# Nanobody against a CDI immunity protein: design history

The binder covered a mixed surface of helices and connecting loops, where greasy patches sat beside acidic and basic side chains. That surface belongs to an immunity protein of the contact-dependent growth inhibition system from Betaproteobacteria; such proteins protect cells from the toxins their own kind deliver by touch. The sequence used may be a single domain of it. Structures and binding outcomes here all came from model predictions, so experiments might show something different.

Target sequence: MTSQKLNALEQLLGSYFHQDWAEEFDSDKSAIQAIIESEPKEQLLAGAHEIDELLGSSLTSDELGEVLINKLGCYFDPATLGLTCEQWLKKVRQEFQHQH

Starting nanobody: EVQLVESGGGLVQPGGSLRLSCAASGYTSGILEMGWYRQAPGKGREFVAAISSSGSTRYADSVKGRFTISRDNSKNTVYLQMNSLRAEDTAVYYCAALSILDGLTEYWGQGTQVTVSS

Predicted complex (target, then binder):
């Protein structure tokens, strides 16, 4: 097993949802759109696979929130939209998998 | 922490079959992947097979078509079905698990001996 687990997702979410992300993007949707438009499709699909691994790993909602911030560098809080981390990650996965 | 216990090793004739089991216990939330490695006498530890928390599988080329990795409904027990065994498969087989908790920590079992001999 390699230390490269979650590397694609970390690069995708951490680079755009950085600590000051709300100064750069009006919404999570606009940040996700920027990811989709700027990043290679193979990277988006790798990120989607890594979301599947997180969702299949039996993490609690609190643990998954800690993973988002502390492992992935994602400073967007899904609770601001009334979503759980699981619900938001499912939406992100769908967007990464969608053929544009 | 995660504790891993292997079982199912033994002595088998060439062409025979064995099924290895690995049960994970402790803090099993956050396991991203479980799998099997093996180490023959005088050699380094080599990858055999793995199954991810999403159900994706991968195999070393040397075992493709002969070995199958699977897991139970709880995802805390993984199996290695080993068919068409050869003398080259003789090794200690180790279970491994990769957990996201504590910074992608790898946990290892104590190993189970598989001997393929006439």
């Amino acid at each position: 097993m390699t230390s490269q687990k979650l590397n694609a997702l970390e690069q995708l979410l951490g680079s755009y949802f950085h600590q000051d992300w709300a100064e750069e993007f009006d919404s999570d949707k606009s940040a996700i759109q920027a990811i989709i438009e700027s990043e290679p499709k193979e990277q988006l699909l790798a990120g989607a696979h890594e979301i599947d691994e997180l969702l299949g790993s039996s993490l609690t909602s609190d643990e998954l929130g800690e993973v988002l911030i502390n492992k992935l560098g994602c400073y967007f809080d899904p609770a601001t939209l009334g979503l759980t981390c699981e619900q938001w990650l499912k939406k992100v996965r769908q967007e990464f998998q969608h053929q544009h | 922490e995660v504790q891993l216990v292997e079982s199912g090793g033994g002595l088998v004739q060439p062409g025979g079959s064995l099924r290895l089991s690995c049960a994970a216990s402790g803090y099993t939330s956050g396991i991203l992947e479980m799998g099997w490695y093996r180490q023959a006498p005088g050699k380094g530890r080599e990858f055999v097979a793995a199954i991810s928390s999403s159900g994706s599988t991968r195999y070393a080329d040397s075992v493709k078509g002969r070995f199958t990795i699977s897991r139970d409904n709880s995802k805390n027990t993984v199996y290695l079905q080993m068919n068409s065994l050869r003398a080259e498969d003789t090794a200690v087989y180790y279970c491994a698990a990769l957990s996201i908790l504590d910074g992608l920590t790898e946990y290892w079992g104590q190993g189970t001996q598989v001997t393929v001999s006439s």

Residues are numbered sequentially along each chain, not by an antibody scheme. In the starting model, the binder's CDR1 and CDR2 lay along the target's Asp52, Glu53, Gly56 and Ser57, while CDR3 reached Met1, Lys5, Leu6, Leu59, Val67 and Lys71. The starting nanobody was the first incumbent, and each step altered whichever design held that place at the time.

## 1. S52K/S53A/L104T

In CDR2, the binder's Ser52 rested on the target's Glu53, and its Ser53 side chain hydrogen-bonded to the Glu53 backbone while touching Gly56 and Ser57. In CDR3, Leu104 lay against Lys5. The substitutions brought in a positive charge, a plain methyl and a smaller, more polar side chain.

Binding of the target by this binder after S52K/S53A/L104T was predicted to deteriorate, and the incumbent stayed. The model settled on no clear placement, so new contacts could not be read. Alanine cannot make the serine's side-chain hydrogen bond, a possible factor among three changes.

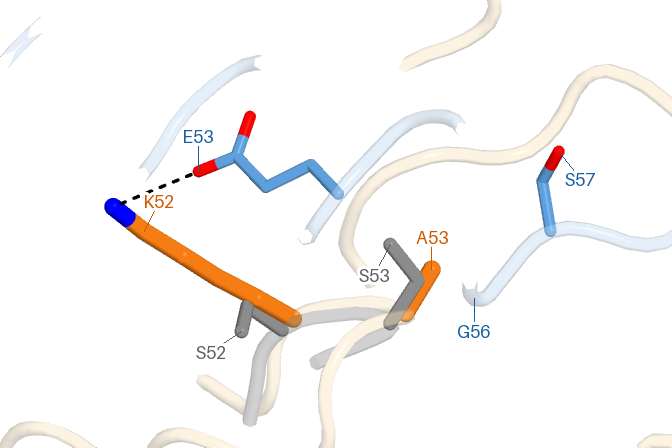
Close-up of S52K and S53A near target Glu53, Gly56 and Ser57, with old side chains gray, new ones orange and target residues blue. Here and below, any dashes link polar atoms that lie close in one sampled model; a bond that most other predictions lack is treated as absent in the text.

## 2. G30V/S53N/I100V

The binder's Gly30, in CDR1, paired backbone to backbone with the target's Ser57. Ser53 held the Glu53 backbone as before, and Ile100 in CDR3 sat among Leu6, Leu59, Val67 and Lys71. All three substitutions changed side-chain size, with Ile100 losing one carbon.

Computed for G30V/S53N/I100V: far weaker binding to the target than the incumbent's, which was kept. No reliable interface emerged. Bulk at Gly30 may have disturbed the backbone pairing, but the substitutions were not tested apart.

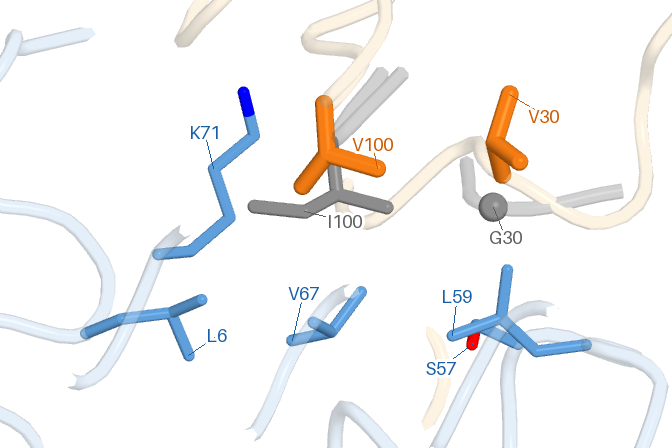
Close-up of G30V and I100V, laid onto the earlier design's pose, near target Leu6, Ser57, Leu59, Val67 and Lys71.

## 3. S29T/G30L/S56H

The binder's Ser29, in CDR1, only grazed the target's Ser57, Ser58, Leu59 and Glu63. Its neighbor Gly30 made the backbone pairing with Ser57, and Ser56 in CDR2 skimmed His49. Each position received a larger side chain.

The binder bearing S29T/G30L/S56H was predicted to stick to the target far worse than the incumbent, which remained in place. Its pose was too uncertain to show what replaced the old contacts. Added bulk at Gly30 was again a plausible, unproven cause.

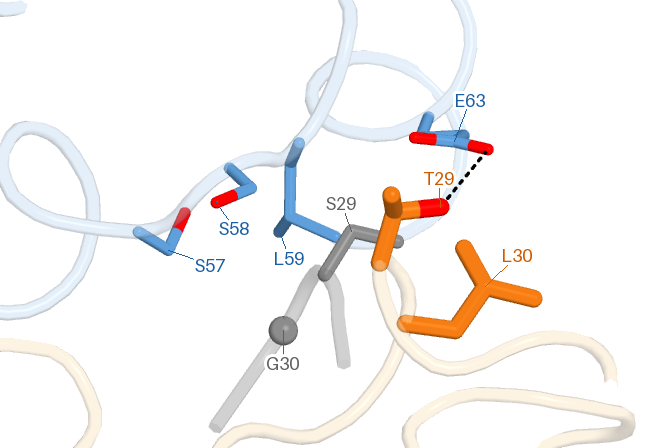
Close-up of S29T and G30L near target Ser57, Ser58, Leu59 and Glu63.

## 4. L32Y

The binder's Leu32, in CDR1, made a greasy contact with the target's Leu6. Tyrosine kept some nonpolar surface but added an aromatic ring and a hydroxyl group.

Binding of the target by this binder after L32Y was predicted to deteriorate, so leucine was retained. The model gave no dependable view of Tyr32's surroundings. The larger ring probably suited this spot less well than leucine's compact side chain.

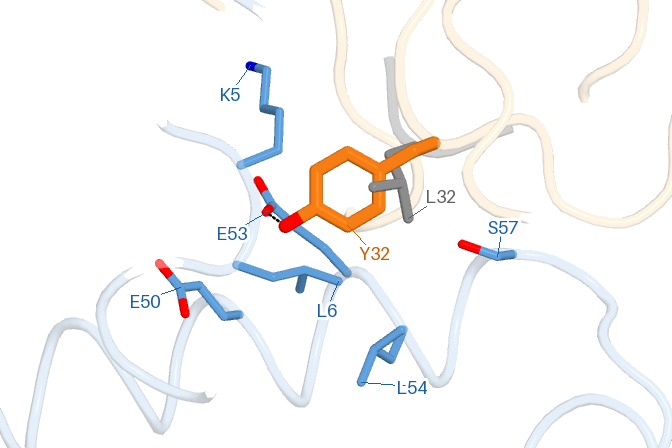
Close-up of L32Y with target Lys5, Leu6, Glu50, Glu53, Leu54 and Ser57.

## 5. S29N/S53H/A97W

The binder's Ser29 made only glancing contact with the target, and Ala97 in CDR3 had no lasting contact there. Ser53 was more engaged, through its hydrogen bond to the Glu53 backbone and its contacts with Gly56 and Ser57. The substitutions offered an amide, an imidazole and a large indole.

Computed for S29N/S53H/A97W: weaker binding to the target than the incumbent's, which carried on. With no trustworthy placement, new contacts stayed unknown. Histidine's extra size beside Gly56 may have contributed, though the other two changes could have mattered as much.

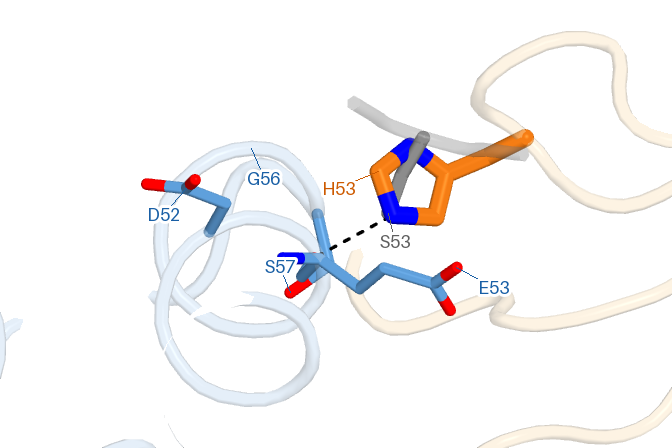
Close-up of S53H near target Asp52, Glu53, Gly56 and Ser57.

## 6. S53T

This step altered Ser53 alone. Threonine kept the hydroxyl group that could hydrogen-bond to the target's Glu53 backbone, and added one methyl group next to Gly56 and Ser57.

The binder bearing S53T was predicted to stick to the target worse than the incumbent, so Ser53 stayed. The interface could not be modelled with confidence. Since the hydroxyl was still present, the likelier problem was the room taken by the extra methyl.

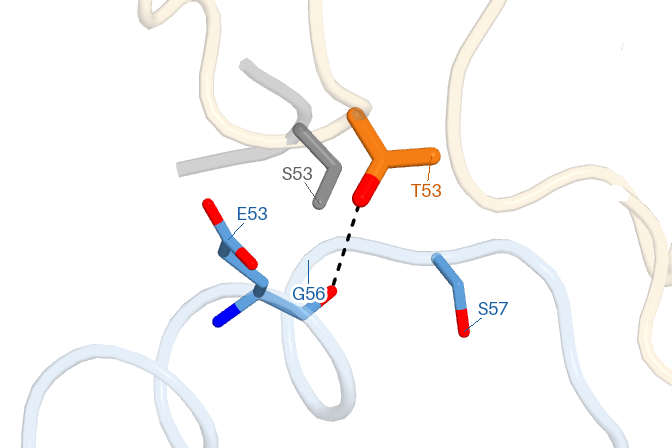
Close-up of S53T near target Glu53, Gly56 and Ser57.

## 7. S29P/L32M/S54F

The binder's Ser29 still only grazed the target, Leu32 lay on Leu6, and Ser54 in CDR2 touched Asp52 and Glu53. Proline, methionine and phenylalanine took their places, making all three positions nonpolar.

Binding of the target by this binder after S29P/L32M/S54F was predicted to remain comparable, and the incumbent was kept. Met32 reached Glu53 and Leu54 as well as Leu6, and Phe54 added His49 to its neighbors. Leu101 gained contact with Glu63, but the binder's Glu33 came near the target's like-charged Glu53, and framework Lys75 lost its hydrogen bond to the Gly56 backbone. These gains and losses may have offset each other.

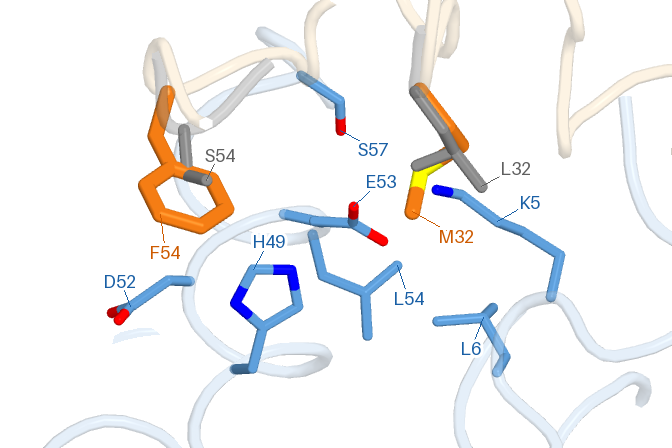
Close-up of L32M and S54F with target Lys5, Leu6, His49, Asp52, Glu53, Leu54 and Ser57.

## 8. L32F

Leu32 was again the only position altered, and it still rested on the target's Leu6. Phenylalanine was fully nonpolar, with a ring but no hydroxyl group.

Computed for L32F: weaker binding to the target than with the incumbent, whose leucine remained. The predicted arrangement was not firm enough to list contacts. The size and flatness of an aromatic ring, rather than polarity, probably counted against it.

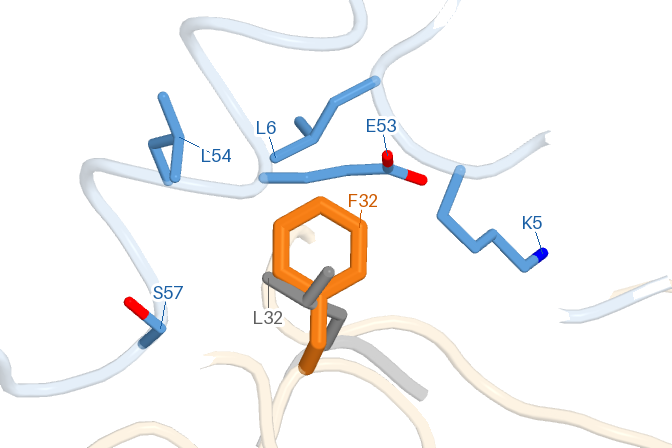
Close-up of L32F with target Lys5, Leu6, Glu53, Leu54 and Ser57.

## 9. S29K/G30M/S52Y

The binder's Ser29 lay at the edge of the contact with the target, Gly30 made its backbone pairing with Ser57, and Ser52 sat on Glu53. The substitutions introduced a positive charge, a flexible nonpolar chain and a large aromatic ring.

The binder bearing S29K/G30M/S52Y was predicted to stick to the target worse than the incumbent, which went forward unchanged. No contact pattern could be trusted. Size at Gly30 or Ser52 may have been at fault, but nothing separated the two.

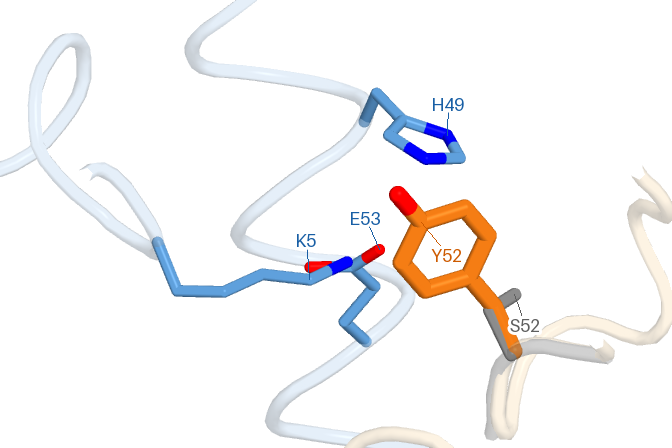
Close-up of S52Y, laid onto the earlier design's pose, near target Lys5, His49 and Glu53.

## 10. Y27K

The binder's Tyr27, at the start of CDR1, had no lasting contact with the target. Lysine replaced its aromatic ring with a long, positively charged chain on the side of the interface where the target's acidic Glu63 lay.

Binding of the target by this binder after Y27K was predicted to improve, and this design became the incumbent. Lys27 itself still showed no lasting contact, while Leu101 in CDR3 now also touched Glu63. Attraction between opposite charges across a distance was a reasonable, tentative explanation.

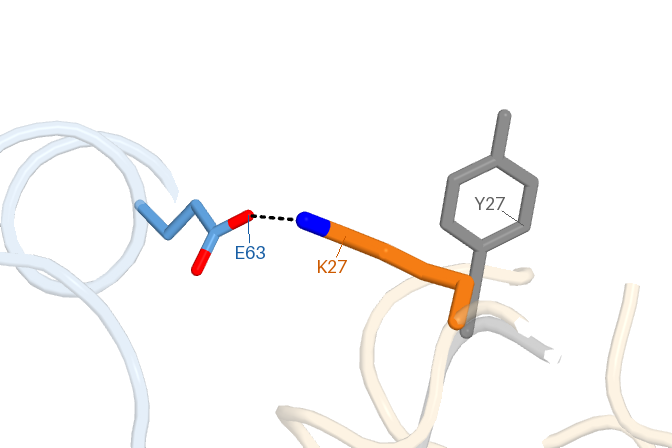
Close-up of Y27K with target Glu63.

## 11. L98I

The binder's Leu98, in CDR3, lay against the target's Met1 and Lys5. Isoleucine had the same atoms in a different branching pattern, so this was a change of shape at nearly constant size.

Computed for L98I: binding to the target about equal to the incumbent's, which kept its leucine. Ile98 touched the same Met1 and Lys5. The equal size and nonpolar character of the two side chains probably explained the small effect.

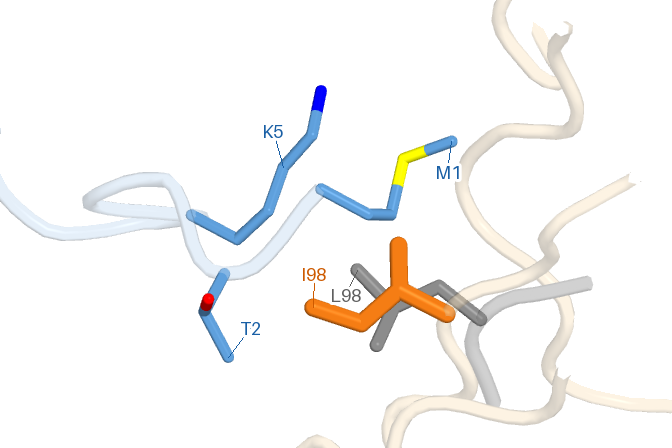
Close-up of L98I near target Met1, Thr2 and Lys5.

## 12. K27Y/E33R/E106D

This step returned Lys27 to tyrosine and altered two acids. The binder's Glu33, in CDR1, formed a salt bridge with the target's Lys5, and the Glu106 side chain in CDR3 hydrogen-bonded to the Met1 backbone. Arginine reversed the first charge; aspartate kept the second on a shorter chain.

The binder bearing K27Y/E33R/E106D was predicted to stick to the target far worse than the incumbent, so none of the substitutions was kept. The model offered no settled interface. Arginine facing Lys5 would replace attraction with repulsion, a strong suspect though not an isolated one.

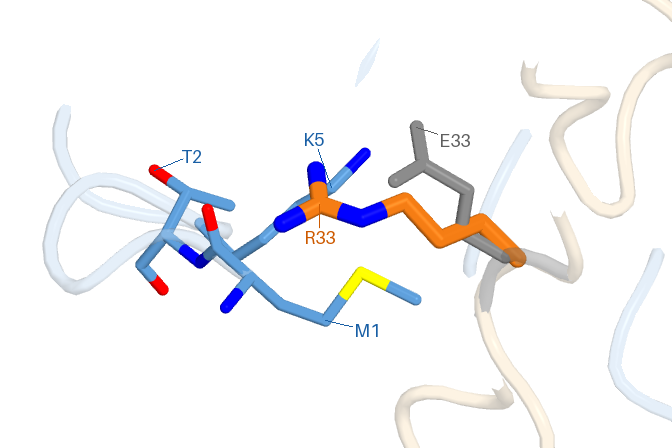
Close-up of E33R, laid onto the earlier design's pose, near target Met1, Thr2 and Lys5.

## 13. K27D/L32D/E106Y

The binder's Lys27 had no lasting contact with the target, Leu32 lay on Leu6, and Glu106 held the Met1 backbone. Aspartate went into both CDR1 positions, and tyrosine replaced the acid in CDR3.

Binding of the target by this binder after K27D/L32D/E106Y was predicted to deteriorate sharply, and the incumbent stood. Where the new side chains would sit remained unclear. A charged group in place of leucine beside Leu6 was probably unfavorable, though it was one change of three.

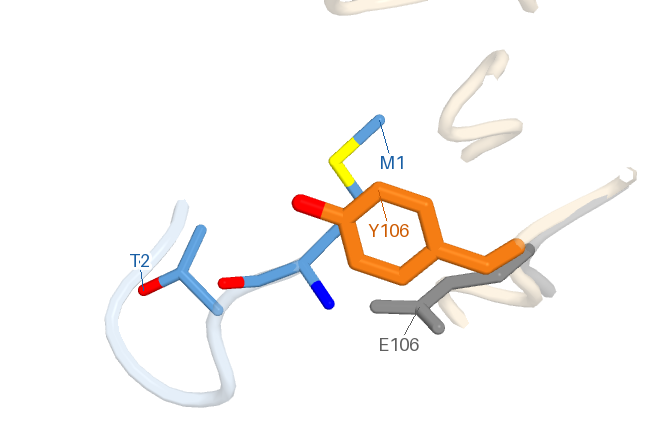
Close-up of E106Y, laid onto the earlier design's pose, near target Met1 and Thr2.

## 14. S52G/L98Y/T105S

The binder's Ser52 rested on the target's Glu53, Leu98 touched Met1 and Lys5, and Thr105 in CDR3 had no lasting contact. Glycine removed a side chain, tyrosine brought a large ring with a hydroxyl group, and serine trimmed off a methyl.

Computed for S52G/L98Y/T105S: tighter binding to the target, making this design the incumbent. Tyr98 touched Thr2 and Lys5 instead of Met1 and Lys5, and Gly52 only skimmed Glu53. Ile100 lost contact with Leu59, and the binder's Arg58 came close to the like-charged Lys5. These contacts did not plainly explain the gain, and the three substitutions shared it.

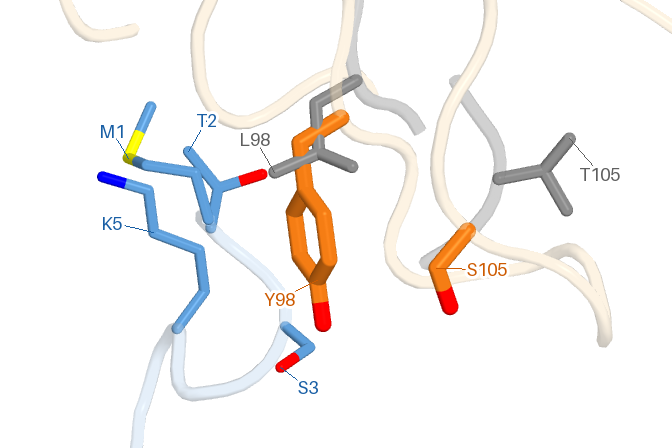
Close-up of L98Y and T105S near target Met1, Thr2, Ser3 and Lys5.

## 15. S56K/Y98L/E106W

In the new incumbent, the binder's Ser56 hydrogen-bonded to the target's His49, Tyr98 touched Thr2 and Lys5, and Glu106 hydrogen-bonded to Thr2 and the Met1 backbone. This step added a lysine, restored Leu98 and swapped the CDR3 acid for tryptophan.

The binder bearing S56K/Y98L/E106W was predicted to stick to the target far worse than the incumbent, which was retained. No new contacts could be assigned. Tryptophan lacks the acid group behind Glu106's hydrogen bonds, so that loss may have contributed.

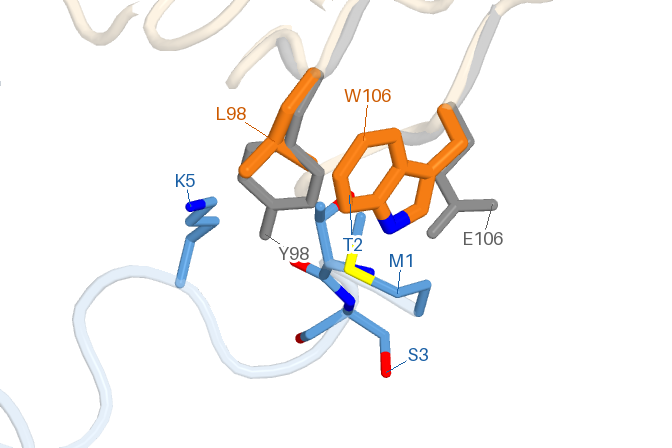
Close-up of Y98L and E106W, laid onto the earlier design's pose, near target Met1, Thr2, Ser3 and Lys5.

## 16. L101P

The binder's Leu101, in CDR3, touched the target's Leu59 and Glu63. Proline was also nonpolar, but its ring restricts the backbone.

Binding of the target by this binder after L101P was predicted to deteriorate sharply, and Leu101 stayed. Pro101 had no lasting contact with the target. Proline's rigidity may have unsettled the loop, beyond the loss of leucine's own contacts.

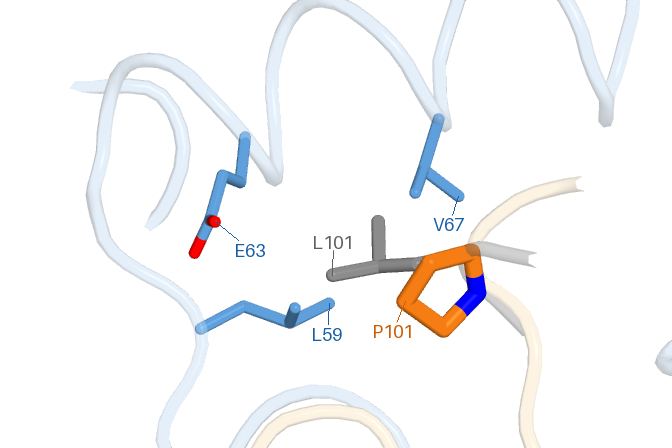
Close-up of L101P near target Leu59, Glu63 and Val67.

## 17. G30Y/L32S/R58H

The binder's Gly30 paired with the target's Ser57 through the backbone, Leu32 touched Leu6 and Leu54, and Arg58 in CDR2 sat near the like-charged Lys5. The substitutions put a large ring at the glycine, a small polar group at the leucine and a less basic side chain at the arginine.

Computed for G30Y/L32S/R58H: far weaker binding to the target than the incumbent's, which continued. The pose was too uncertain to interpret. Serine would give little greasy contact with Leu6 and Leu54, one likely contributor among three.

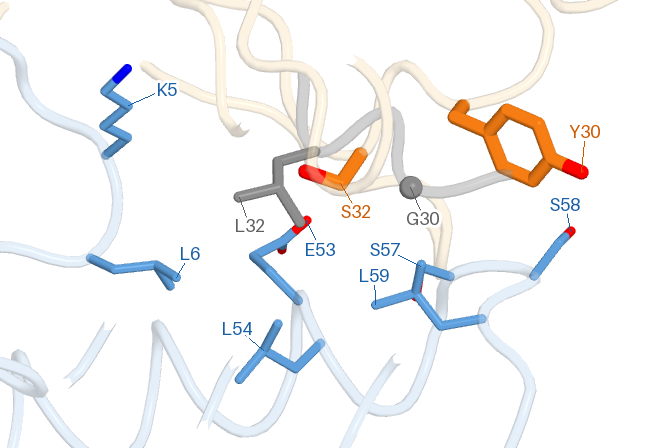
Close-up of G30Y and L32S with target Lys5, Leu6, Glu53, Leu54, Ser57, Ser58 and Leu59.

## 18. G52S/Y98L/L101A

Two substitutions restored earlier residues: serine at 52, where the binder's glycine had skimmed the target's Glu53, and leucine at 98, where tyrosine had touched Thr2 and Lys5. The third cut Leu101, which touched Leu59 and Glu63, down to alanine.

The binder bearing G52S/Y98L/L101A was predicted to stick to the target worse than the incumbent, which remained. Ser52 regained Glu53, Leu98 touched Met1 and Lys5, and Ala101 had no lasting contact. Leu104 gained Lys5 and Lys71, while Arg58 moved out of Lys5's vicinity. With contacts both won and lost, the model did not show which change was responsible.

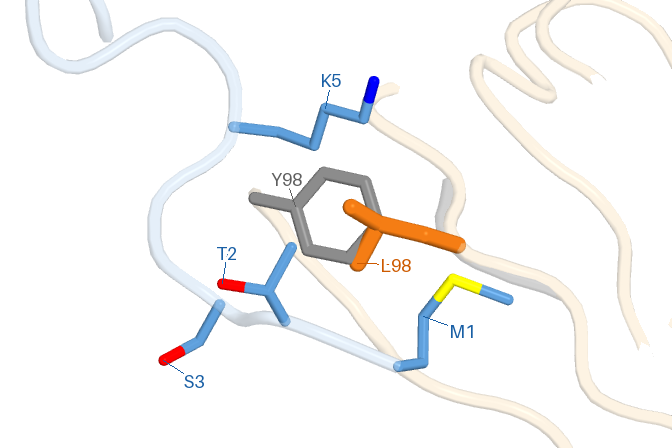
Close-up of Y98L near target Met1, Thr2, Ser3 and Lys5.

## 19. R58E/Y98I/L101A

The binder's Arg58 lay near the target's like-charged Lys5, Tyr98 touched Thr2 and Lys5, and Leu101 touched Leu59 and Glu63. Glutamate reversed the charge at 58, isoleucine made 98 purely nonpolar, and alanine shortened 101.

Binding of the target by this binder after R58E/Y98I/L101A was predicted to improve, and the design became the incumbent. Ile98 touched Met1, Thr2 and Lys5, and Leu104 gained Thr2 and Lys5. Neither Glu58 nor Ala101 kept a lasting contact. Removing a positive charge near Lys5 probably helped, though its share could not be separated from the others.

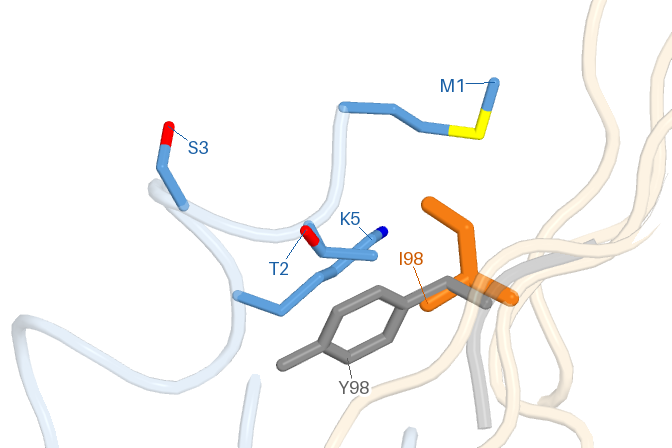
Close-up of Y98I near target Met1, Thr2, Ser3 and Lys5.

## The final design

The last incumbent was the overall best, with predicted binding far better than the starting nanobody's. It carried Y27K/S52G/R58E/L98I/L101A/T105S, and its modelled interface was confident.

Final nanobody: EVQLVESGGGLVQPGGSLRLSCAASGKTSGILEMGWYRQAPGKGREFVAAIGSSGSTEYADSVKGRFTISRDNSKNTVYLQMNSLRAEDTAVYYCAAISIADGLSEYWGQGTQVTVSS

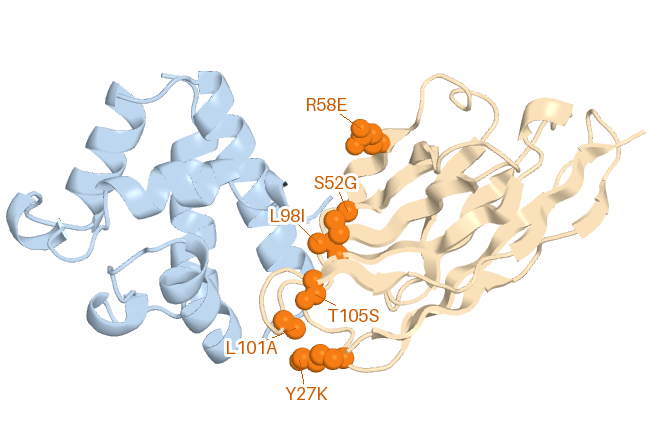
The whole final complex, with the target pale blue, the binder pale orange and the side chains that differ from the start shown as orange spheres.

## What this target wants from a binder

The predictions favored a binder that matched charges at the rim and kept compact, nonpolar side chains over the greasy patches. Lys27 helped on its own and, in the final model, formed a salt bridge with the target's Glu63. Glu33 paired with Lys5, and the one set that reversed its charge fared far worse. A positive charge at 58 looked best avoided, since it sat near Lys5, but R58E was never tested alone.

Position 32 favored leucine against Leu6 and Leu54. Methionine was tolerated in a set, both aromatic rings lost when tested singly, and the sets with aspartate or serine fared far worse. Position 98 accepted leucine, isoleucine or tyrosine, depending on the design around it; isoleucine ended up on Met1, Thr2 and Lys5. Ile100 and Leu104 supplied further nonpolar contact in the final model, and the sets that altered them lost.

Ser53 was best left alone: even threonine weakened predicted binding. Gly30, which paired with the Ser57 backbone, and Glu106, which lay on Met1 and Thr2, appeared only in losing sets when altered, so the case for keeping them was suggestive rather than proven. Position 52 did well with glycine or serine, while lysine and tyrosine there appeared only in losing sets. At 101, proline was the clear choice to avoid, whereas alanine was acceptable in the final design despite touching nothing.